# Reading a minibinder's interface with cytidine deaminase

The binder covers a surface of cytidine deaminase from Cytophagales where several loops meet helices and strands, mixing aromatic and greasy patches with exposed backbone and charged side chains. It is a helical minibinder of 92 residues that makes contact mostly through its first two helices.

Target sequence: MAAGFVETDYHALTPEQQQVVEAARQALATAYAPYSDFLVGAALLLQDGSLISGSNQENAAYPSGICAERAALFAYGSRTTRAPITKLAVVAQKRHHNEPAVSAPCGACRQVMLEYELLQQSPFEVIFYYDNKYLVATSARELLPYYFQL

Starting binder: GRKERIKKLLESEYKNMVWKFDKYIEHLRKSKKKTLARDLLPEMLYEYQFFSPDEELLDKVEDYIRNFIDEFEEYFDEEDLEYAERIFDYFR

All structures and outcomes here are computational predictions about the interface, not measurements. Each mutant is made from, and compared with, the baseline, meaning the best design so far. Edits always name binder residues.

## 1. F21A

Problem: F21, in the binder's first helix, rests against target Y62. What does trimming it to alanine do?

Solution: The mutant is less likely to bind, by the model. A21 makes no lasting contact, and binder H27 loses its hydrogen bond to the backbone of target Y35. A methyl group is probably too short to cover the tyrosine.

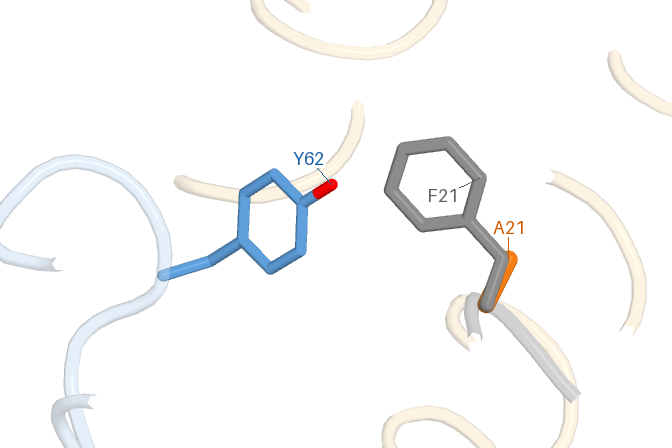
F21A beside target Y62, with the old side chain gray, the new one orange and target residues blue. In every panel, a dashed line is a polar contact in that particular model; a bond that most other predictions lack is treated as absent in the text.

## 2. W19M

Problem: W19, in helix 1, hydrogen-bonds to the backbone of target S36 and lies against target F38 and K94. How does methionine compare?

Solution: It is expected to hurt. M19 has no stable partner, and binder N16 loses hold of target F38 and V102. Methionine lacks both the broad ring and its NH donor, which likely explains the loss.

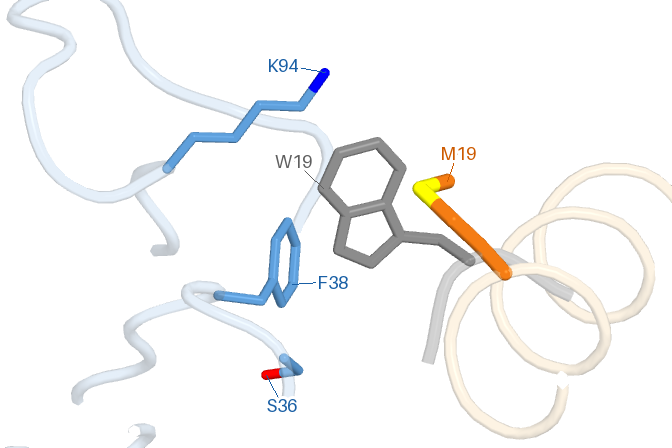
W19M with target S36, F38 and K94.

## 3. K20H

Problem: Binder K20, next along the helix, leans on target S36 and F38. What happens with histidine?

Solution: By the model, binding becomes less likely. H20 meets target E58 and Y62 instead. The new contacts apparently cannot replace those made by lysine's long, flexible chain.

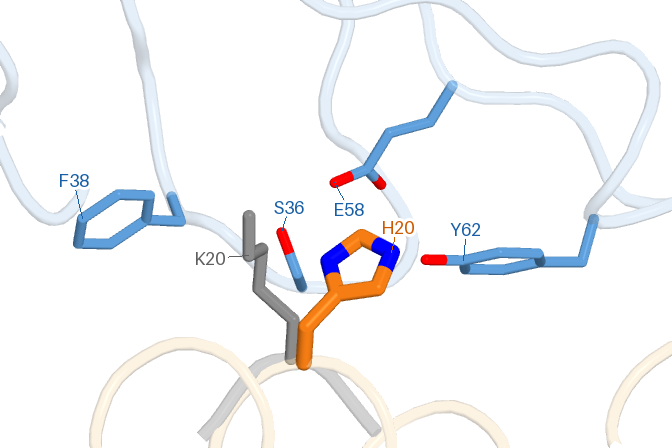
K20H with target S36, F38, E58 and Y62.

## 4. F91M

Problem: F91, in the binder's fourth helix, touches target Y146. Does a switch to methionine matter?

Solution: The mutant is about as likely to bind, by the model, and the baseline stays. M91 still touches Y146, suggesting that a nonpolar chain serves as well as a ring here.

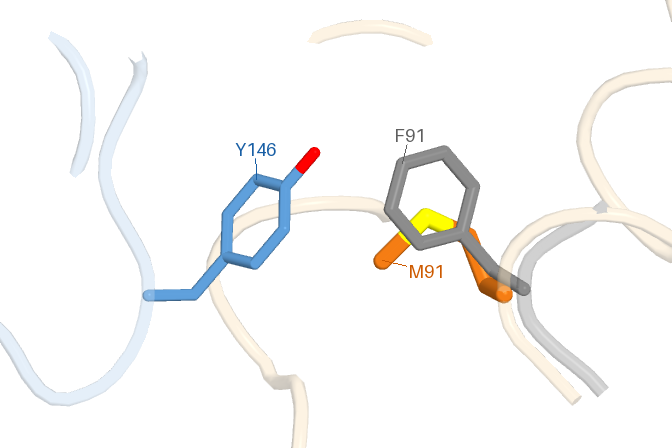
F91M beside target Y146.

## 5. W19F

Problem: Binder W19 contacts target S36, F38 and K94. What if phenylalanine takes its place?

Solution: The edit is expected to hurt. F19 keeps F38 but loses K94 and the hydrogen bond to S36, and binder N16 again lets go of the target. Aromatic character alone seems insufficient without tryptophan's size and donor.

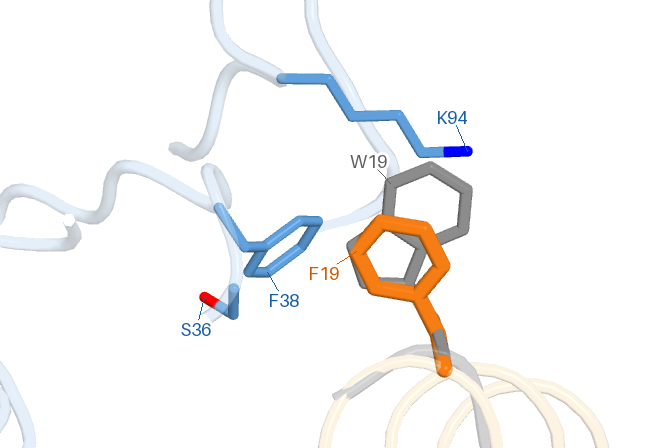
W19F with target S36, F38 and K94.

## 6. L10R

Problem: L10, in helix 1, only grazes target R110. How does arginine fare there?

Solution: This mutant is less likely to bind, by the model. R10 brings a positive charge close to R110, and binder L9 loses its contact with that residue. Repulsion is the likely cause.

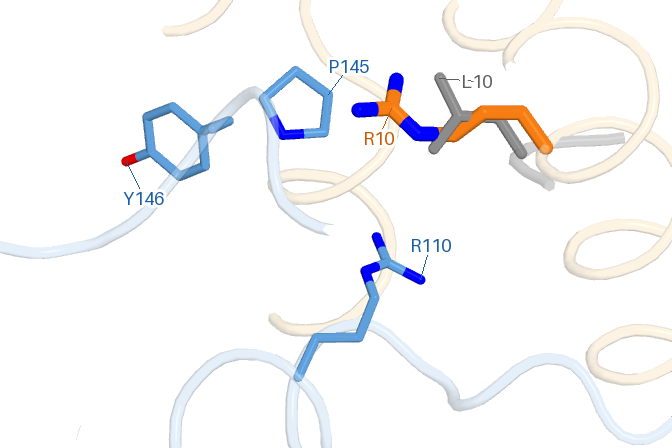
L10R with target R110, P145 and Y146.

## 7. E13M

Problem: E13, in helix 1, touches target C106, hydrogen-bonds to the backbone of target G107 and forms a salt bridge with target R110. What does methionine do?

Solution: It is expected to hurt. Of those partners, M13 retains only C106. A backbone NH next to an arginine suits a carboxylate, and an uncharged, greasy chain probably leaves both unsatisfied.

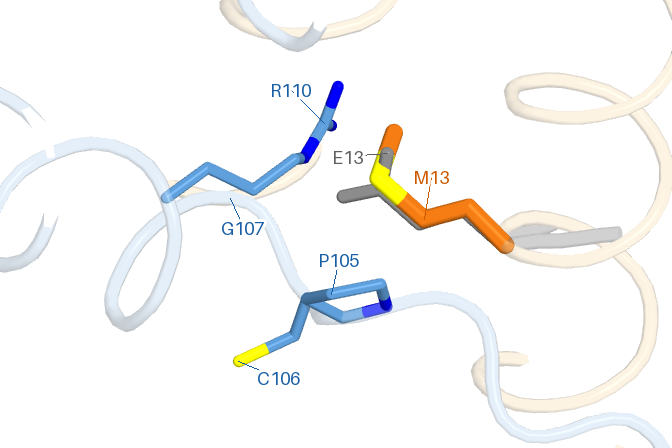
E13M with target P105, C106, G107 and R110.

## 8. I6T

Problem: Early in helix 1, binder I6 sits against target F5 and P145. What follows from threonine?

Solution: The model makes binding less likely. T6 keeps P145 but loses F5, and binder R5 drops its hydrogen bond to the F5 backbone. A smaller, more polar residue seems a poor match for this greasy patch.

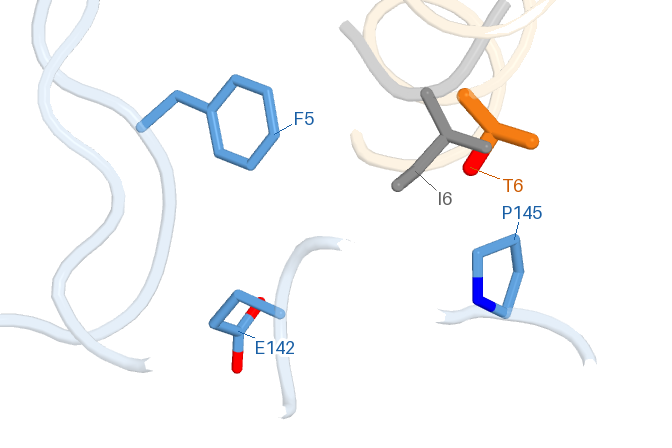
I6T with target F5, E142 and P145.

## 9. S12T

Problem: S12, in helix 1, touches target Y130. What is the effect of threonine's extra methyl group?

Solution: The edit is expected to hurt. T12 contacts target V102 instead, while binder N16 loses its hydrogen bond to that residue's backbone. The branched side chain may crowd this spot.

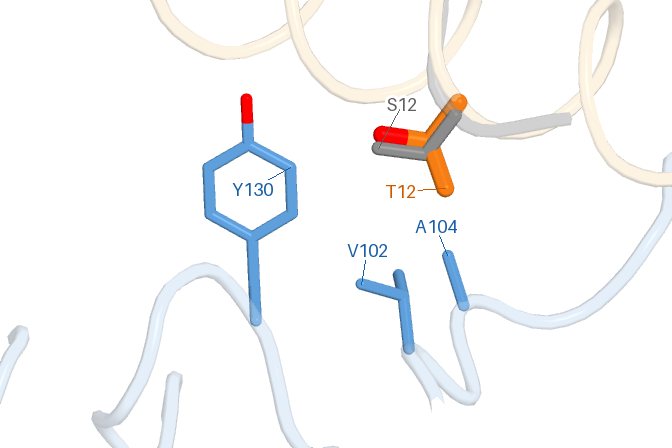
S12T with target V102, A104 and Y130.

## 10. R5V and W19I

Problem: In helix 1, binder R5 lies against target F5 and hydrogen-bonds to its backbone, while binder W19 engages target S36, F38 and K94. How do valine and isoleucine perform together?

Solution: The pair is less likely to bind, by the model. V5 still touches F5 without the hydrogen bond, and I19 holds nothing consistently. Losing tryptophan is a plausible cause given mutants 2 and 5, but neither edit is tested alone.

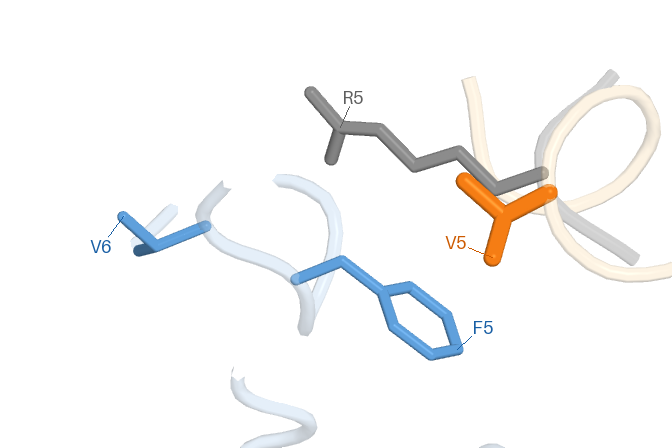
R5V with target F5 and V6.

## 11. K8L and E43S

Problem: Binder K8, in helix 1, forms a salt bridge with target E7 and touches target Y130. Binder E43, in helix 2, lies against target Y62 and P63. What do leucine and serine do together?

Solution: They are expected to help, and this mutant becomes the baseline. L8 keeps Y130 without the salt bridge, and S43 keeps only Y62. Lost contacts hardly explain a gain. Leucine may suit the aromatic surface, or removing the acid may matter, but the credit cannot be divided.

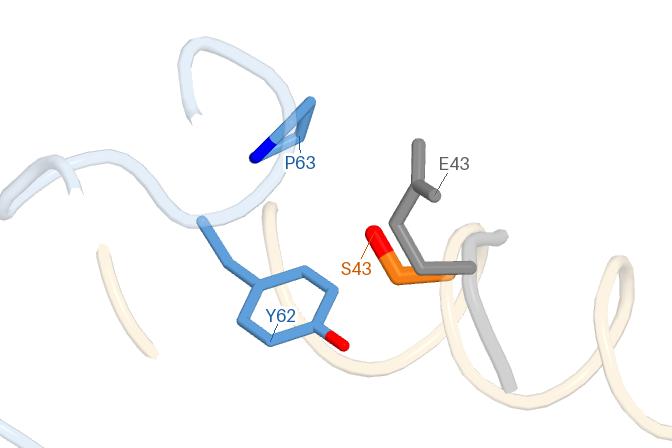
E43S with target Y62 and P63.

## 12. S43D

Problem: Binder S43 now touches target Y62. How does aspartate compare?

Solution: By the model, this mutant is less likely to bind. D43 still touches Y62, while binder K20 loses target F38. One reading, consistent with mutant 11, is that a negative charge is costly beside the tyrosine and proline.

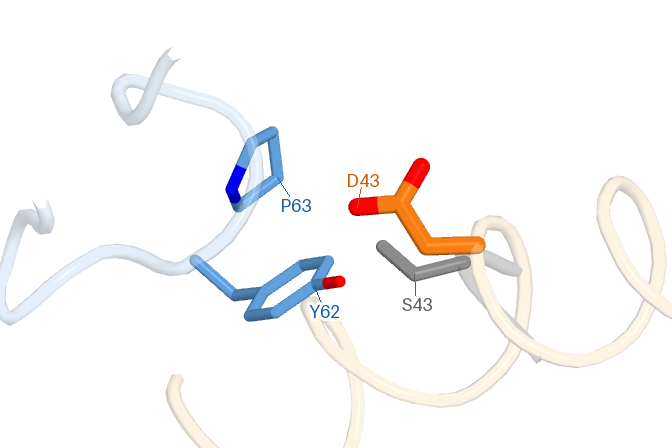
S43D with target Y62 and P63.

## 13. F50Y

Problem: F50, in helix 2, nestles among target G107, A108, Q111, Y146 and F148. What does adding a hydroxyl do?

Solution: It is expected neither to help nor to hurt, so phenylalanine stays. Y50 keeps all those partners except Y146, which binder F91 also loses. The ring probably does the work, with the hydroxyl merely tolerated.

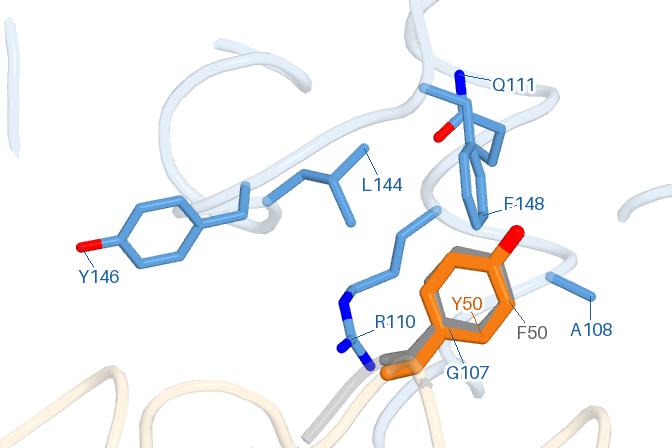
F50Y with target G107, A108, Q111, Y146 and F148.

## 14. K20F and E73S

Problem: Binder K20 rests on target S36 and F38, whereas binder E73, in helix 3, has no regular target contact. What comes of phenylalanine and serine?

Solution: The combination is expected to hurt. The binder docks differently, with F20 against target F5, A104, P105 and F128, and S73 still making no lasting contact. A bulky ring may not fit lysine's original site, though E73S could also contribute.

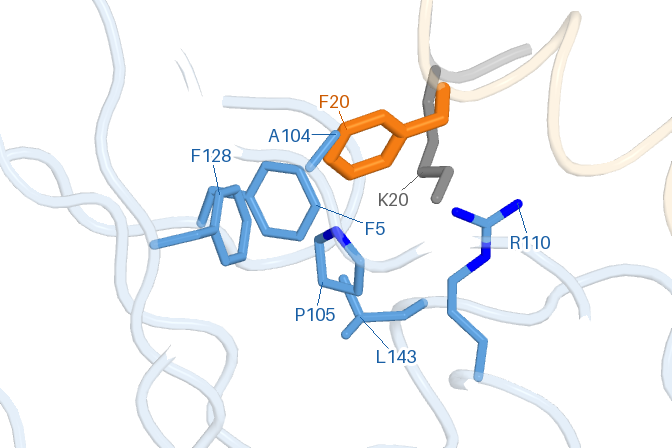
K20F with target F5, A104, P105 and F128, the old binder overlaid on the new pose.

## 15. R2Y and Y24R

Problem: In helix 1, binder R2 forms a salt bridge with target E142. Binder Y24 contacts target Y35 and Y62 and hydrogen-bonds to the backbone of target N59. What if the two residue types swap?

Solution: The mutant is less likely to bind, by the model. Y2 touches E142 and hydrogen-bonds to its backbone. R24 keeps the old partners and adds a hydrogen bond to the backbone of target A60. These additions may not repay the lost salt bridge or aromatic ring, and either edit could be responsible.

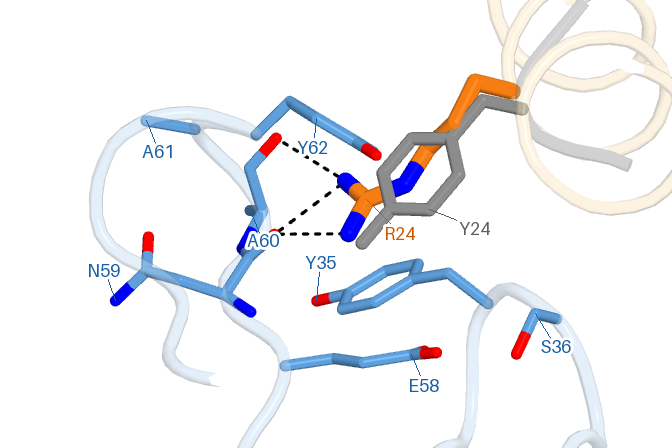
Y24R with target Y35, N59, A60 and Y62.

## 16. E13D

Problem: Binder E13 engages target C106, the G107 backbone and R110. What happens when the acid is one carbon shorter?

Solution: The edit is expected to help, and it joins K8L and E43S in the baseline. D13 keeps the same interactions, while binder F50 regains target L144 and binder I6 loses target P145. The contacts alone do not explain the gain, but a shorter chain may hold the carboxylate in place with less flexibility to give up.

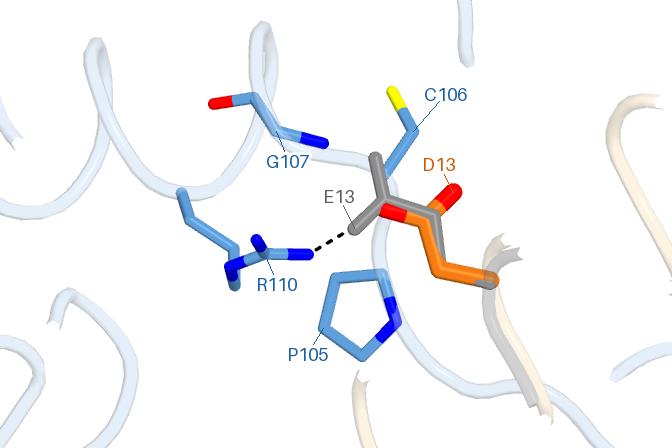
E13D with target P105, C106, G107 and R110.

## 17. L8M

Problem: Binder L8 lies against target Y130. How does methionine fare?

Solution: This mutant is far less likely to bind, by the model. M8 reaches target F5 and L135 as well as Y130, but binder L9 loses target F128, and binder N16 loses target F38 and V102. The longer reach may unseat helix 1, although the size of the drop is hard to explain from contacts.

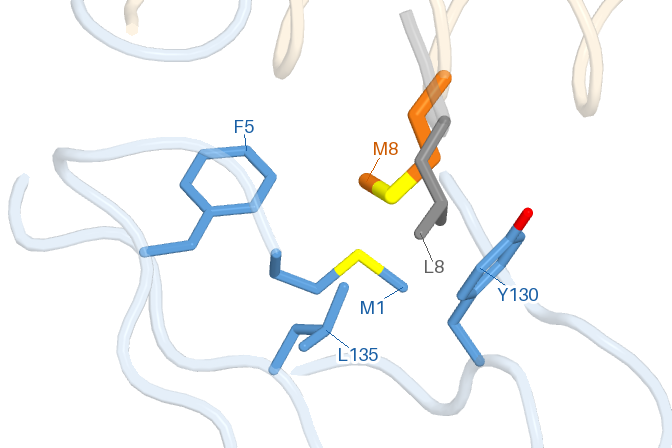
L8M with target F5, Y130 and L135.

## The resulting design

The best design is mutant 16, carrying K8L, E13D and E43S. Its interface is confidently predicted, and by the model it is more likely to bind than the starting design.

Final binder: GRKERIKLLLESDYKNMVWKFDKYIEHLRKSKKKTLARDLLPSMLYEYQFFSPDEELLDKVEDYIRNFIDEFEEYFDEEDLEYAERIFDYFR

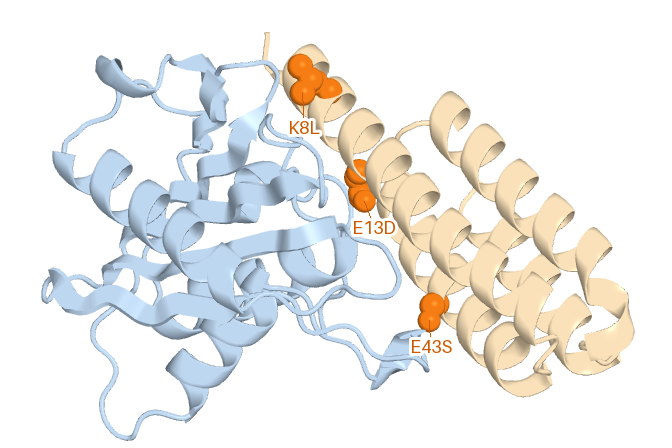
The final complex, with the target pale blue, the binder pale orange and side chains that differ from the start as orange spheres.

## What this target wants

The predictions favor a binder whose first helix carries most of the interface. They favor an acid at position 13, preferably aspartate, facing target G107 and R110, and tryptophan at 19 to bridge target S36, F38 and K94. Binder I6 and F21 supply nonpolar bulk against target F5 and Y62, while serine is preferred to threonine at 12, and lysine to histidine at 20. Leucine at 8 and serine at 43 are favored as a pair.

Binder F50 accepts tyrosine and F91 accepts methionine, with no predicted gain. Binder L9 and Y46 also sit in the interface but are untested, and R2, R5 and Y24 are changed only alongside other edits.

The predictions argue against a positive charge at binder position 10, aspartate at 43 and especially methionine at 8. Extra contacts at an edited residue are no assurance of better predicted binding when its neighbors lose theirs.